# Editing a minibinder against an Enterobacter transglycosylase

The target is a transglycosylase SLT domain-containing protein from the Enterobacter cloacae complex.

Target sequence: TLSVSWSHYPIAKVESGMNPHAVGWNHDGTRDVGLMQINSSHFSELERQGIDENQLINEPCTSIMVGASILSGMINVYGYNWEAVGAYNAGLKKENYPQRMRYAHKVWAKYQQIKSGK

Starting binder: MSEAARALKFLRDIMRENGFSDEFYLALLIIMYLKLSDRIEDDDDDDDDDDDEAEELLEEVEEIIREYVASQ

Co-folded model of the target and the binder:
Amino acid sequence: TLSVSWSHYPIAKVESGMNPHAVGWNHDGTRDVGLMQINSSHFSELERQGIDENQLINEPCTSIMVGASILSGMINVYGYNWEAVGAYNAGLKKENYPQRMRYAHKVWAKYQQIKSGK
Amino acid sequence: MSEAARALKFLRDIMRENGFSDEFYLALLIIMYLKLSDRIEDDDDDDDDDDDEAEELLEEVEEIIREYVASQ
């Protein structure tokens, strides 16, 4: 899933900044943690790479890098398009297509707002 | 610039080095913006100090997005 080896990059760990008490519990028993709301379904693979949940919660830089790797994986599945963006949020299940597209629209709307803002 | 914003700009360099487009980087920034915005919006009664740090990061992320758009 991760196509880039992050261990070769000297990215400073952020030890202050956002304390994301943003642990969101999902109806399916999973949770989303940290700045990029990384779903717990990724945790086994992340642990194999030396990344634990506390890093995702307390290190914004780590959360961002992991989020980038997850989005890259969605692009590999769907191509470079809005469904890949939606899949970051709603996952890959066939029945979740409406949820993927709702999230994609939310991303598009925010992009338009920022582009038109000051 | 916060350490997070500095890390985001460093991440752009890493992604370019590995062949990822700036559009992919932009999509990631927008996702981060939404996640951060949702956290701030959900936290109506919190201390303003926590909101200040989050709002500062939002502003830095927004500026990076605007910089990209302006360069197109």

All structures and binding effects here are computed predictions, not measurements.

## Round 1

With Ile14His, Met32Lys and Ile65Met, the binder ranks far worse, and no reliable pose emerges. The original side chains rest on target Tyr9, Leu35/Met36 and Ile114, respectively. A charged lysine plausibly suits the greasy Leu35/Met36 patch poorly, but the edits cannot be separated.

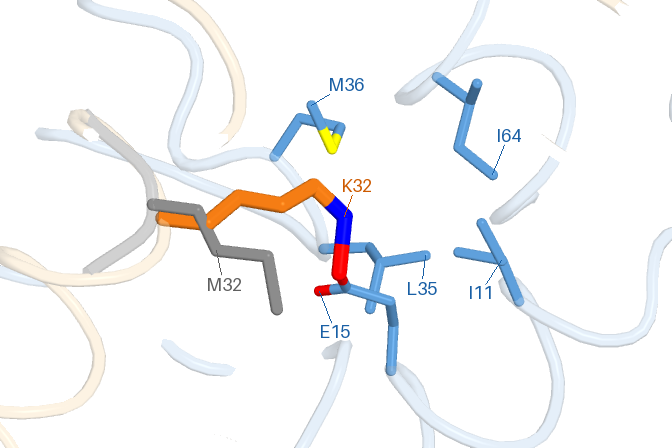
Met32Lys near target Leu35 and Met36, with the old side chain gray, the new one orange and target residues blue. Only one of the repeated predictions is pictured each time, with dashes for its possible hydrogen bonds; the text goes by what most predictions agree on, which may be fewer bonds.

## Round 2

Phe10Ala, Leu26Phe, Lys35Tyr and Arg66Lys give a predicted loss, with an uncertain pose. In the incumbent, Phe10 covers target Pro10 and Ile11, Leu26 meets target Tyr111, and Arg66 meets target Lys118. Binder Lys35 hydrogen-bonds to target Asn89, which a stiff tyrosine might fail to do.

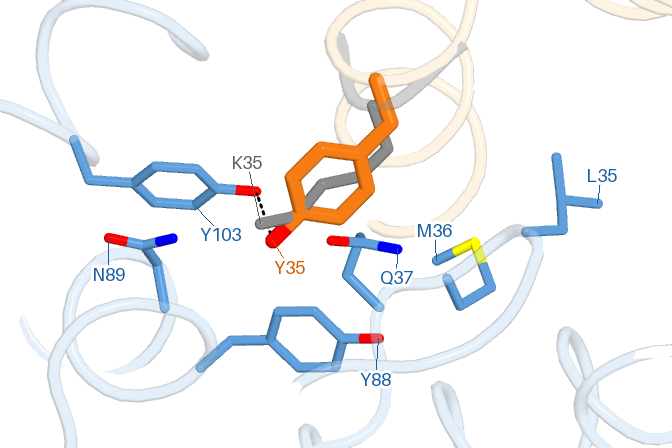
Lys35Tyr beside target Gln37, Tyr88 and Asn89.

## Round 3

Glu3Arg, Ile30Phe and Glu62Trp send computed binding sharply down. The original residues touch target Val14, Val107/Lys110/Tyr111 and Ile114, respectively. The new aromatic rings may crowd that last target helix, though the variant cannot be placed with confidence.

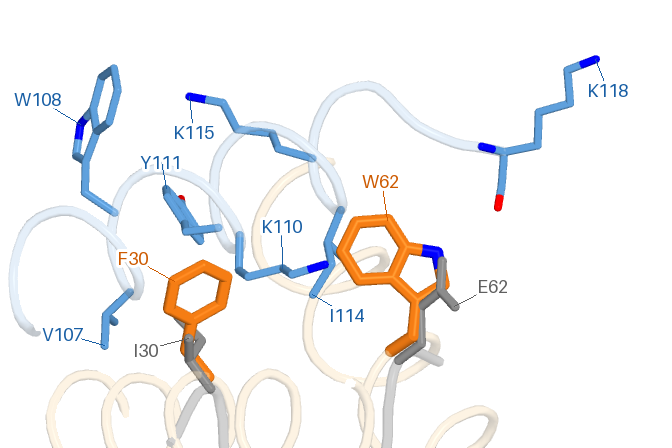
Ile30Phe and Glu62Trp laid onto the earlier pose, near target Val107, Tyr111 and Ile114.

## Round 4

The predicted effect of Leu11Phe, Leu57Ala and Ile65Lys is negative. Binder Leu11 and Ile65 start against target Ile64 and Ile114, while Leu57 only grazes target Leu35. Added bulk or charge could disturb this aliphatic packing, but there is no trustworthy pose to check.

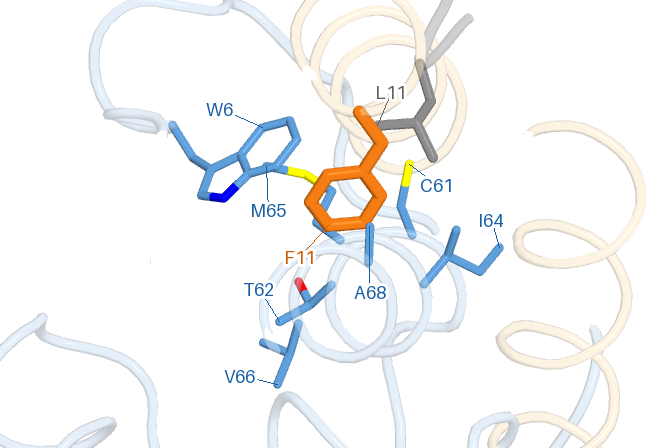
Leu11Phe laid onto the earlier pose, near target Ile64, Met65 and Ala68.

## Round 5

Leu34Lys alone is far inferior by the score and leaves the pose unresolved. The leucine, in binder helix 2, lies against target Lys106, Val107 and Lys110. A lysine there probably trades hydrophobic packing for repulsion from both target lysines.

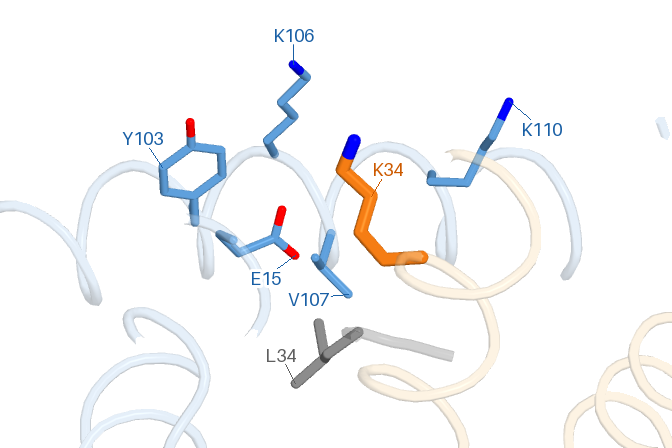
Leu34Lys among target Lys106, Val107 and Lys110.

## Round 6

Phe24Leu ranks about the same and is not kept. The phenylalanine spans target Leu71, Ser72 and Ile75, with a backbone hydrogen bond to target Tyr80. Leucine retains only the Leu71 contact, so the ring's wider reach seems dispensable here.

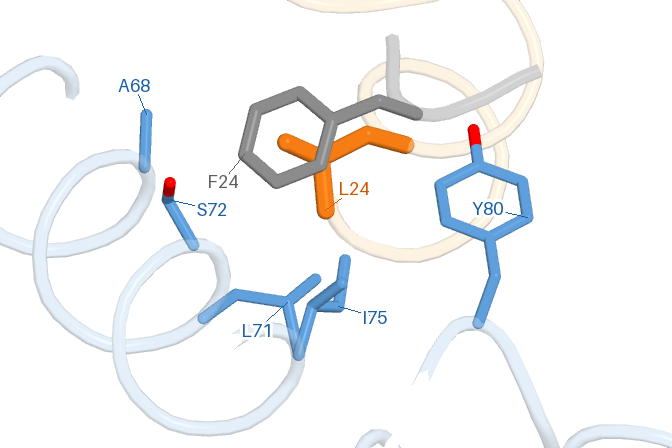
Phe24Leu beside target Leu71, Ser72, Ile75 and Tyr80.

## Round 7

Ile14Val, Glu23Gln and Val69Ile leave computed binding essentially level, so the incumbent stays. Binder Val14 keeps target Tyr9 and adds Met65, while Gln23 loosens from target Tyr80. Binder Ile69 meets target Tyr111 and Lys115 just as valine does, as expected of a conservative swap.

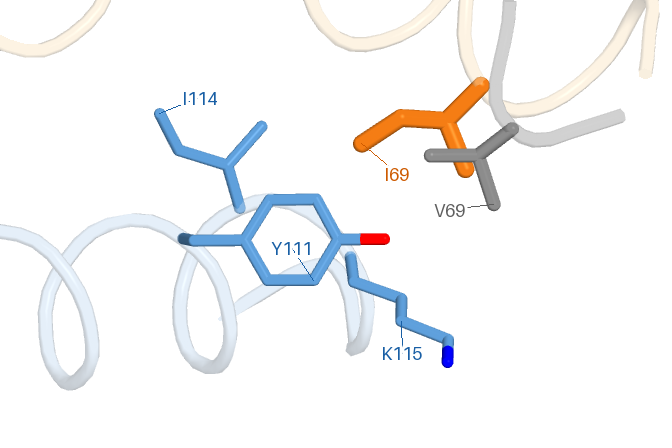
Val69Ile against target Tyr111 and Lys115.

## Round 8

Together, Glu23Asp, Ala27Ser, Ile31Phe and Asp38Ile rank worse, without a dependable pose. The incumbent's Ile31 nestles against target Leu71, Val85 and Tyr88, where a ring may not fit. Isoleucine also cannot replace the salt bridge from binder Asp38 to target Lys106. Either change could contribute.

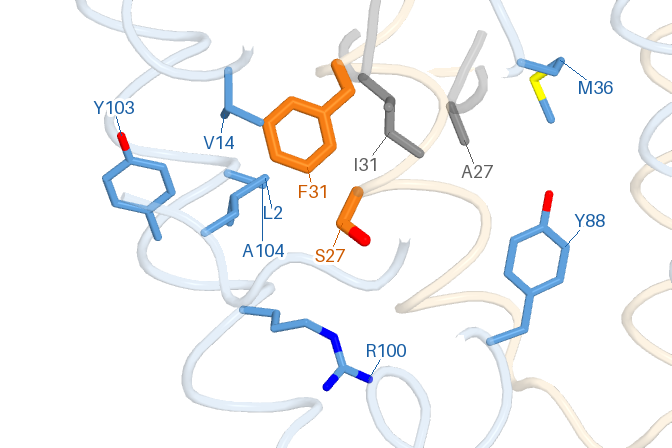
Ile31Phe and Ala27Ser, with target Met36, Tyr88 and Tyr103.

## Round 9

Glu53Ile has a neutral predicted effect and is dropped. The glutamate in binder helix 3 skims target Gly17 and Met18, whereas isoleucine settles on Gly17. Contacts elsewhere both come and go, with no net benefit.

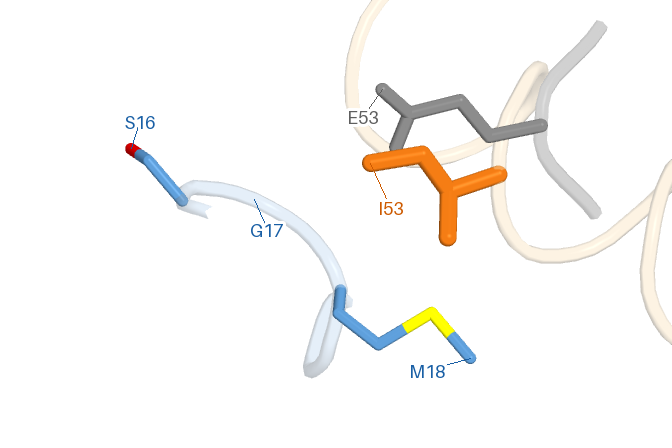
Glu53Ile near target Ser16, Gly17 and Met18.

## Round 10

Phe10Gln, Ser21Lys and Leu28Tyr bring a predicted gain and form the new incumbent. Binder Gln10 keeps target Ile11 but loses Pro10, and Lys21 now leans on target Tyr80.

Binder Tyr28 retains leucine's contacts with target Met36, Ala68 and Leu71, extends to Ile64 and Gly67, and hydrogen-bonds to the Ile64 and Ala68 backbone. A ring with a polar tip plausibly suits a spot where small residues expose the backbone, though its contribution is not isolated.

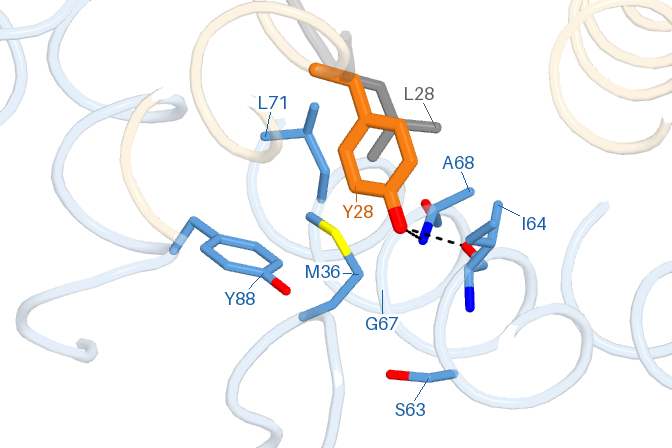
Leu28Tyr among target Met36, Ile64, Gly67, Ala68 and Leu71.

## Round 11

Gln10Glu makes little difference to the ranking, and glutamine stays. The glutamate gives up target Ile11 and finds no lasting partner, suggesting that this helix 1 contact matters little.

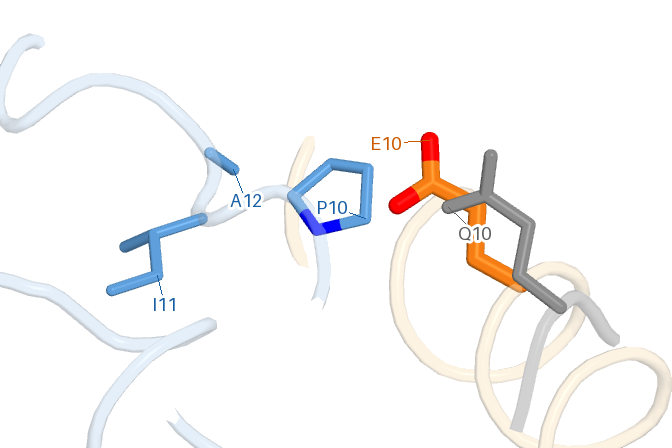
Gln10Glu near target Pro10, Ile11 and Ala12.

## Round 12

Computed binding goes down with Leu34Phe. The ring meets the same target Lys106, Val107 and Lys110, and binder Tyr33 even gains a hydrogen bond to that Lys110. The contacts do not explain the loss, although leucine's shape may simply fit better.

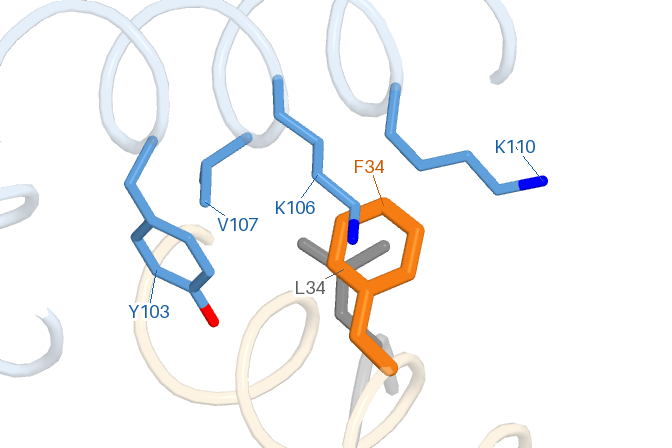
Leu34Phe against target Lys106, Val107 and Lys110.

## Round 13

Ile30Phe, now by itself, produces a large predicted loss. The ring keeps target Val107 and Tyr111 but exchanges Lys110 for Trp82, while binder Lys21 and Phe24 lose their packing on target Tyr80. The extra bulk probably shifts helix 2, and it could account for round 3 as well.

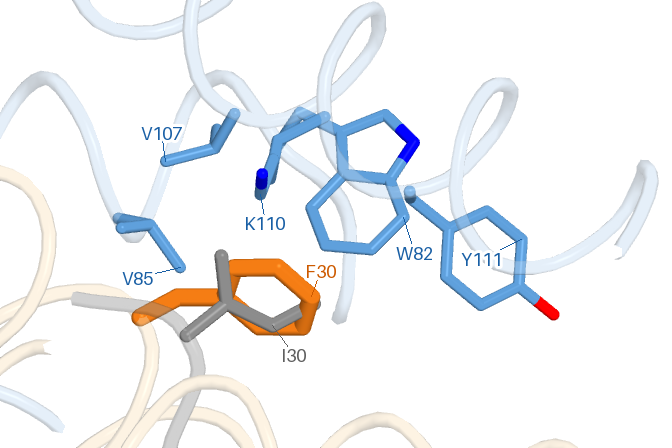
Ile30Phe among target Trp82, Val107, Lys110 and Tyr111.

## Round 14

The variant with Ala4Ser, Ala7Lys and Ile31Val is inferior by the score. Binder Ser4 scarcely reaches the target, and Val31 preserves the contact with target Tyr88. Binder Lys7 leaves target Ile11 and Cys61 for Val14 and the Glu15 backbone. Binder Leu8 and Leu11 also lose contacts, so helix 1 may sit less well.

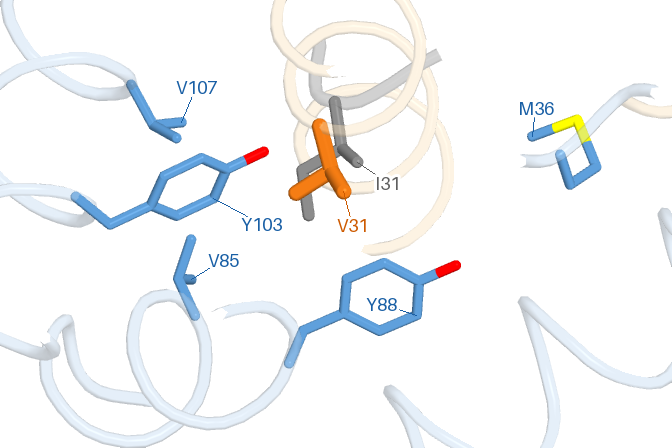
Ile31Val near target Val85, Tyr88 and Tyr103.

## Round 15

Ala4Glu ranks far better and becomes the incumbent. Alanine only brushes target Ile64, while glutamate lies against both Pro60 and Ile64. No salt bridge appears, so its longer side chain may help by securing the start of helix 1. Binder Glu53 also gains a hydrogen bond to the target Met18 backbone.

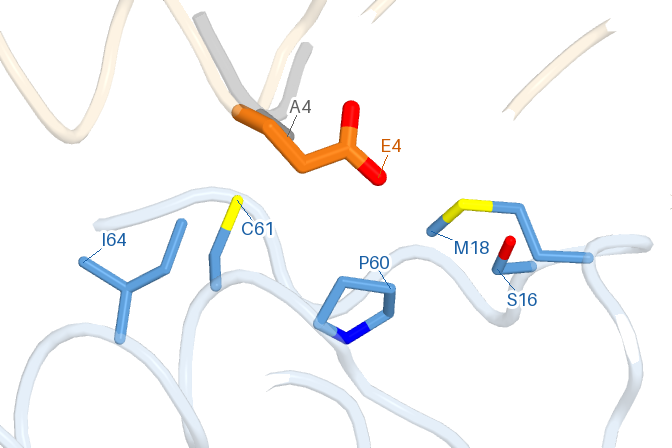
Ala4Glu beside target Pro60 and Ile64.

## Round 16

Asn18Ala leaves the score roughly unchanged and is not adopted. In this incumbent the asparagine only grazes target Trp6 and Tyr9, so there is little to lose. Binder Glu17 picks up a hydrogen bond to target Tyr9, perhaps compensating.

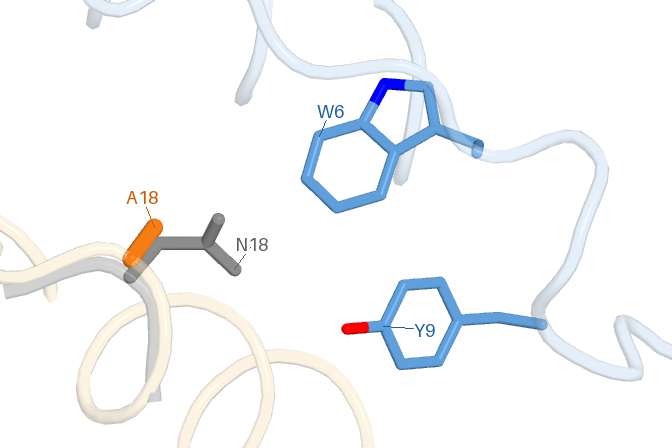
Asn18Ala near target Trp6 and Tyr9.

## Round 17

For Leu8Phe, Met15Leu and Glu62Lys, the predicted effect is negative. Binder Phe8 reaches only target Ile64, as leucine does, while the shorter Leu15 draws back from target Trp6. Binder Lys62 brings like charge near target Lys118, and the hydrogen bond to the target Met18 backbone disappears. No single cause stands out.

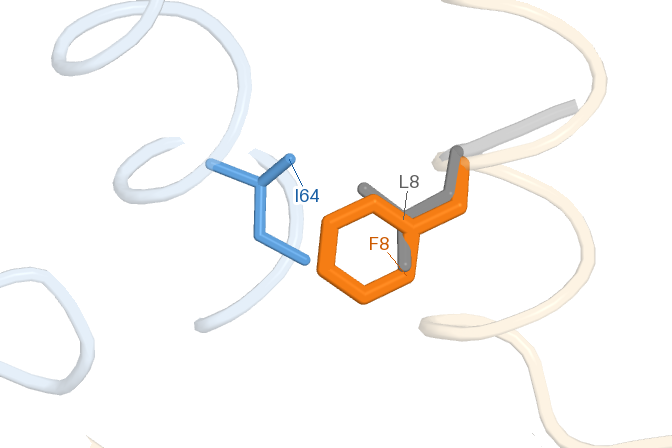
Leu8Phe against target Ile64.

## Round 18

Computed binding goes up with Ala7Gln, Phe20Met, Ile30Val and Asp44Glu, and all are carried forward. Binder Gln7 keeps target Cys61, adds Met65 and hydrogen-bonds to the Pro10 and Ala12 backbone, a natural job for an amide. Flexible binder Met20 keeps target Trp6 and Ser72 while trading Tyr80 for Leu71.

Binder Val30 preserves isoleucine's contacts, and position 44 stays clear of the target. The new hydrogen bonds are a plausible source of the gain, but the credit belongs to the set.

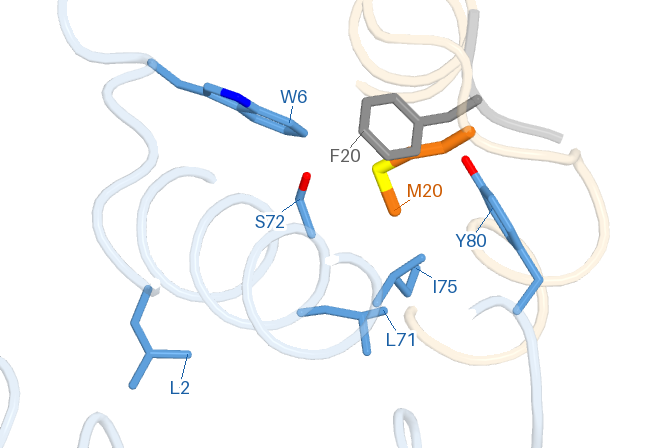
Phe20Met among target Trp6, Leu71, Ser72 and Tyr80.

## Round 19

Asn18Gln, Tyr28Leu and Met32Gln yield a predicted loss. Binder Gln18 gives up the hydrogen bond to target Tyr9 that asparagine makes in this incumbent. Binder Leu28 loses target Ile64, Gly67 and Ala68, including the backbone hydrogen bonds. Binder Gln32 bonds to the target Met36 backbone but abandons Leu35 and Ile64. This fits a useful role for Tyr28 without proving it.

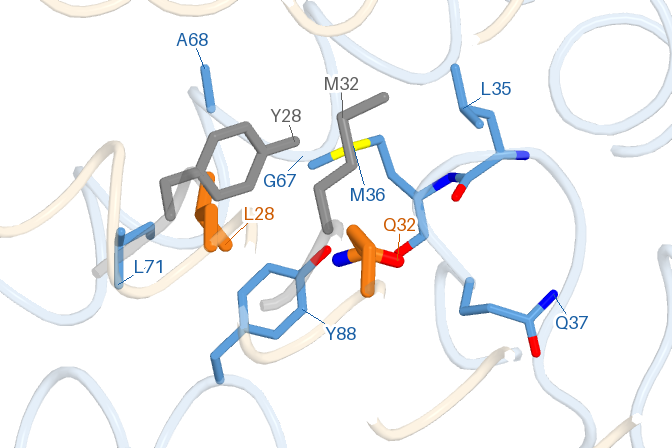
Tyr28Leu and Met32Gln near target Leu35, Met36, Ala68 and Leu71.

## What the predictions favor

The best design comes from round 18 and ranks far better than the start, with a confidently modelled interface. It carries Ala4Glu, Ala7Gln, Phe10Gln, Phe20Met, Ser21Lys, Leu28Tyr, Ile30Val and Asp44Glu.

Final binder: MSEEARQLKQLRDIMRENGMKDEFYLAYLVIMYLKLSDRIEDDEDDDDDDDDEAEELLEEVEEIIREYVASQ

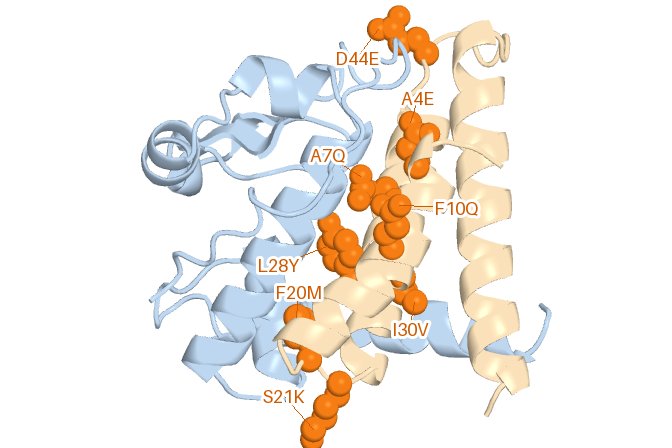
The final complex, with the target pale blue, the binder pale orange and side chains that differ from the start as orange spheres.

Binder helix 2 forms the core of the modelled interface. Against target Val107 and its neighbors, the predictions favor aliphatic side chains: valine or isoleucine at binder position 30 and leucine at 34. Avoid phenylalanine at either position and lysine at 34, each of which ranks worse on its own.

On helix 1, the clearest predicted gain is binder Glu4 reaching target Pro60 and Ile64. Binder Tyr28 and Gln7 pair packing with hydrogen bonds to the target backbone, although their support comes from combined edits. More tentatively, keep binder Leu11, Ile31, Met32 and Ile65 on their hydrophobic patches, and binder Lys35 bonded to target Asn89. Binder positions 10, 18, 24 and 53 tolerate the single edits tried, making them the likeliest places to vary at little predicted cost.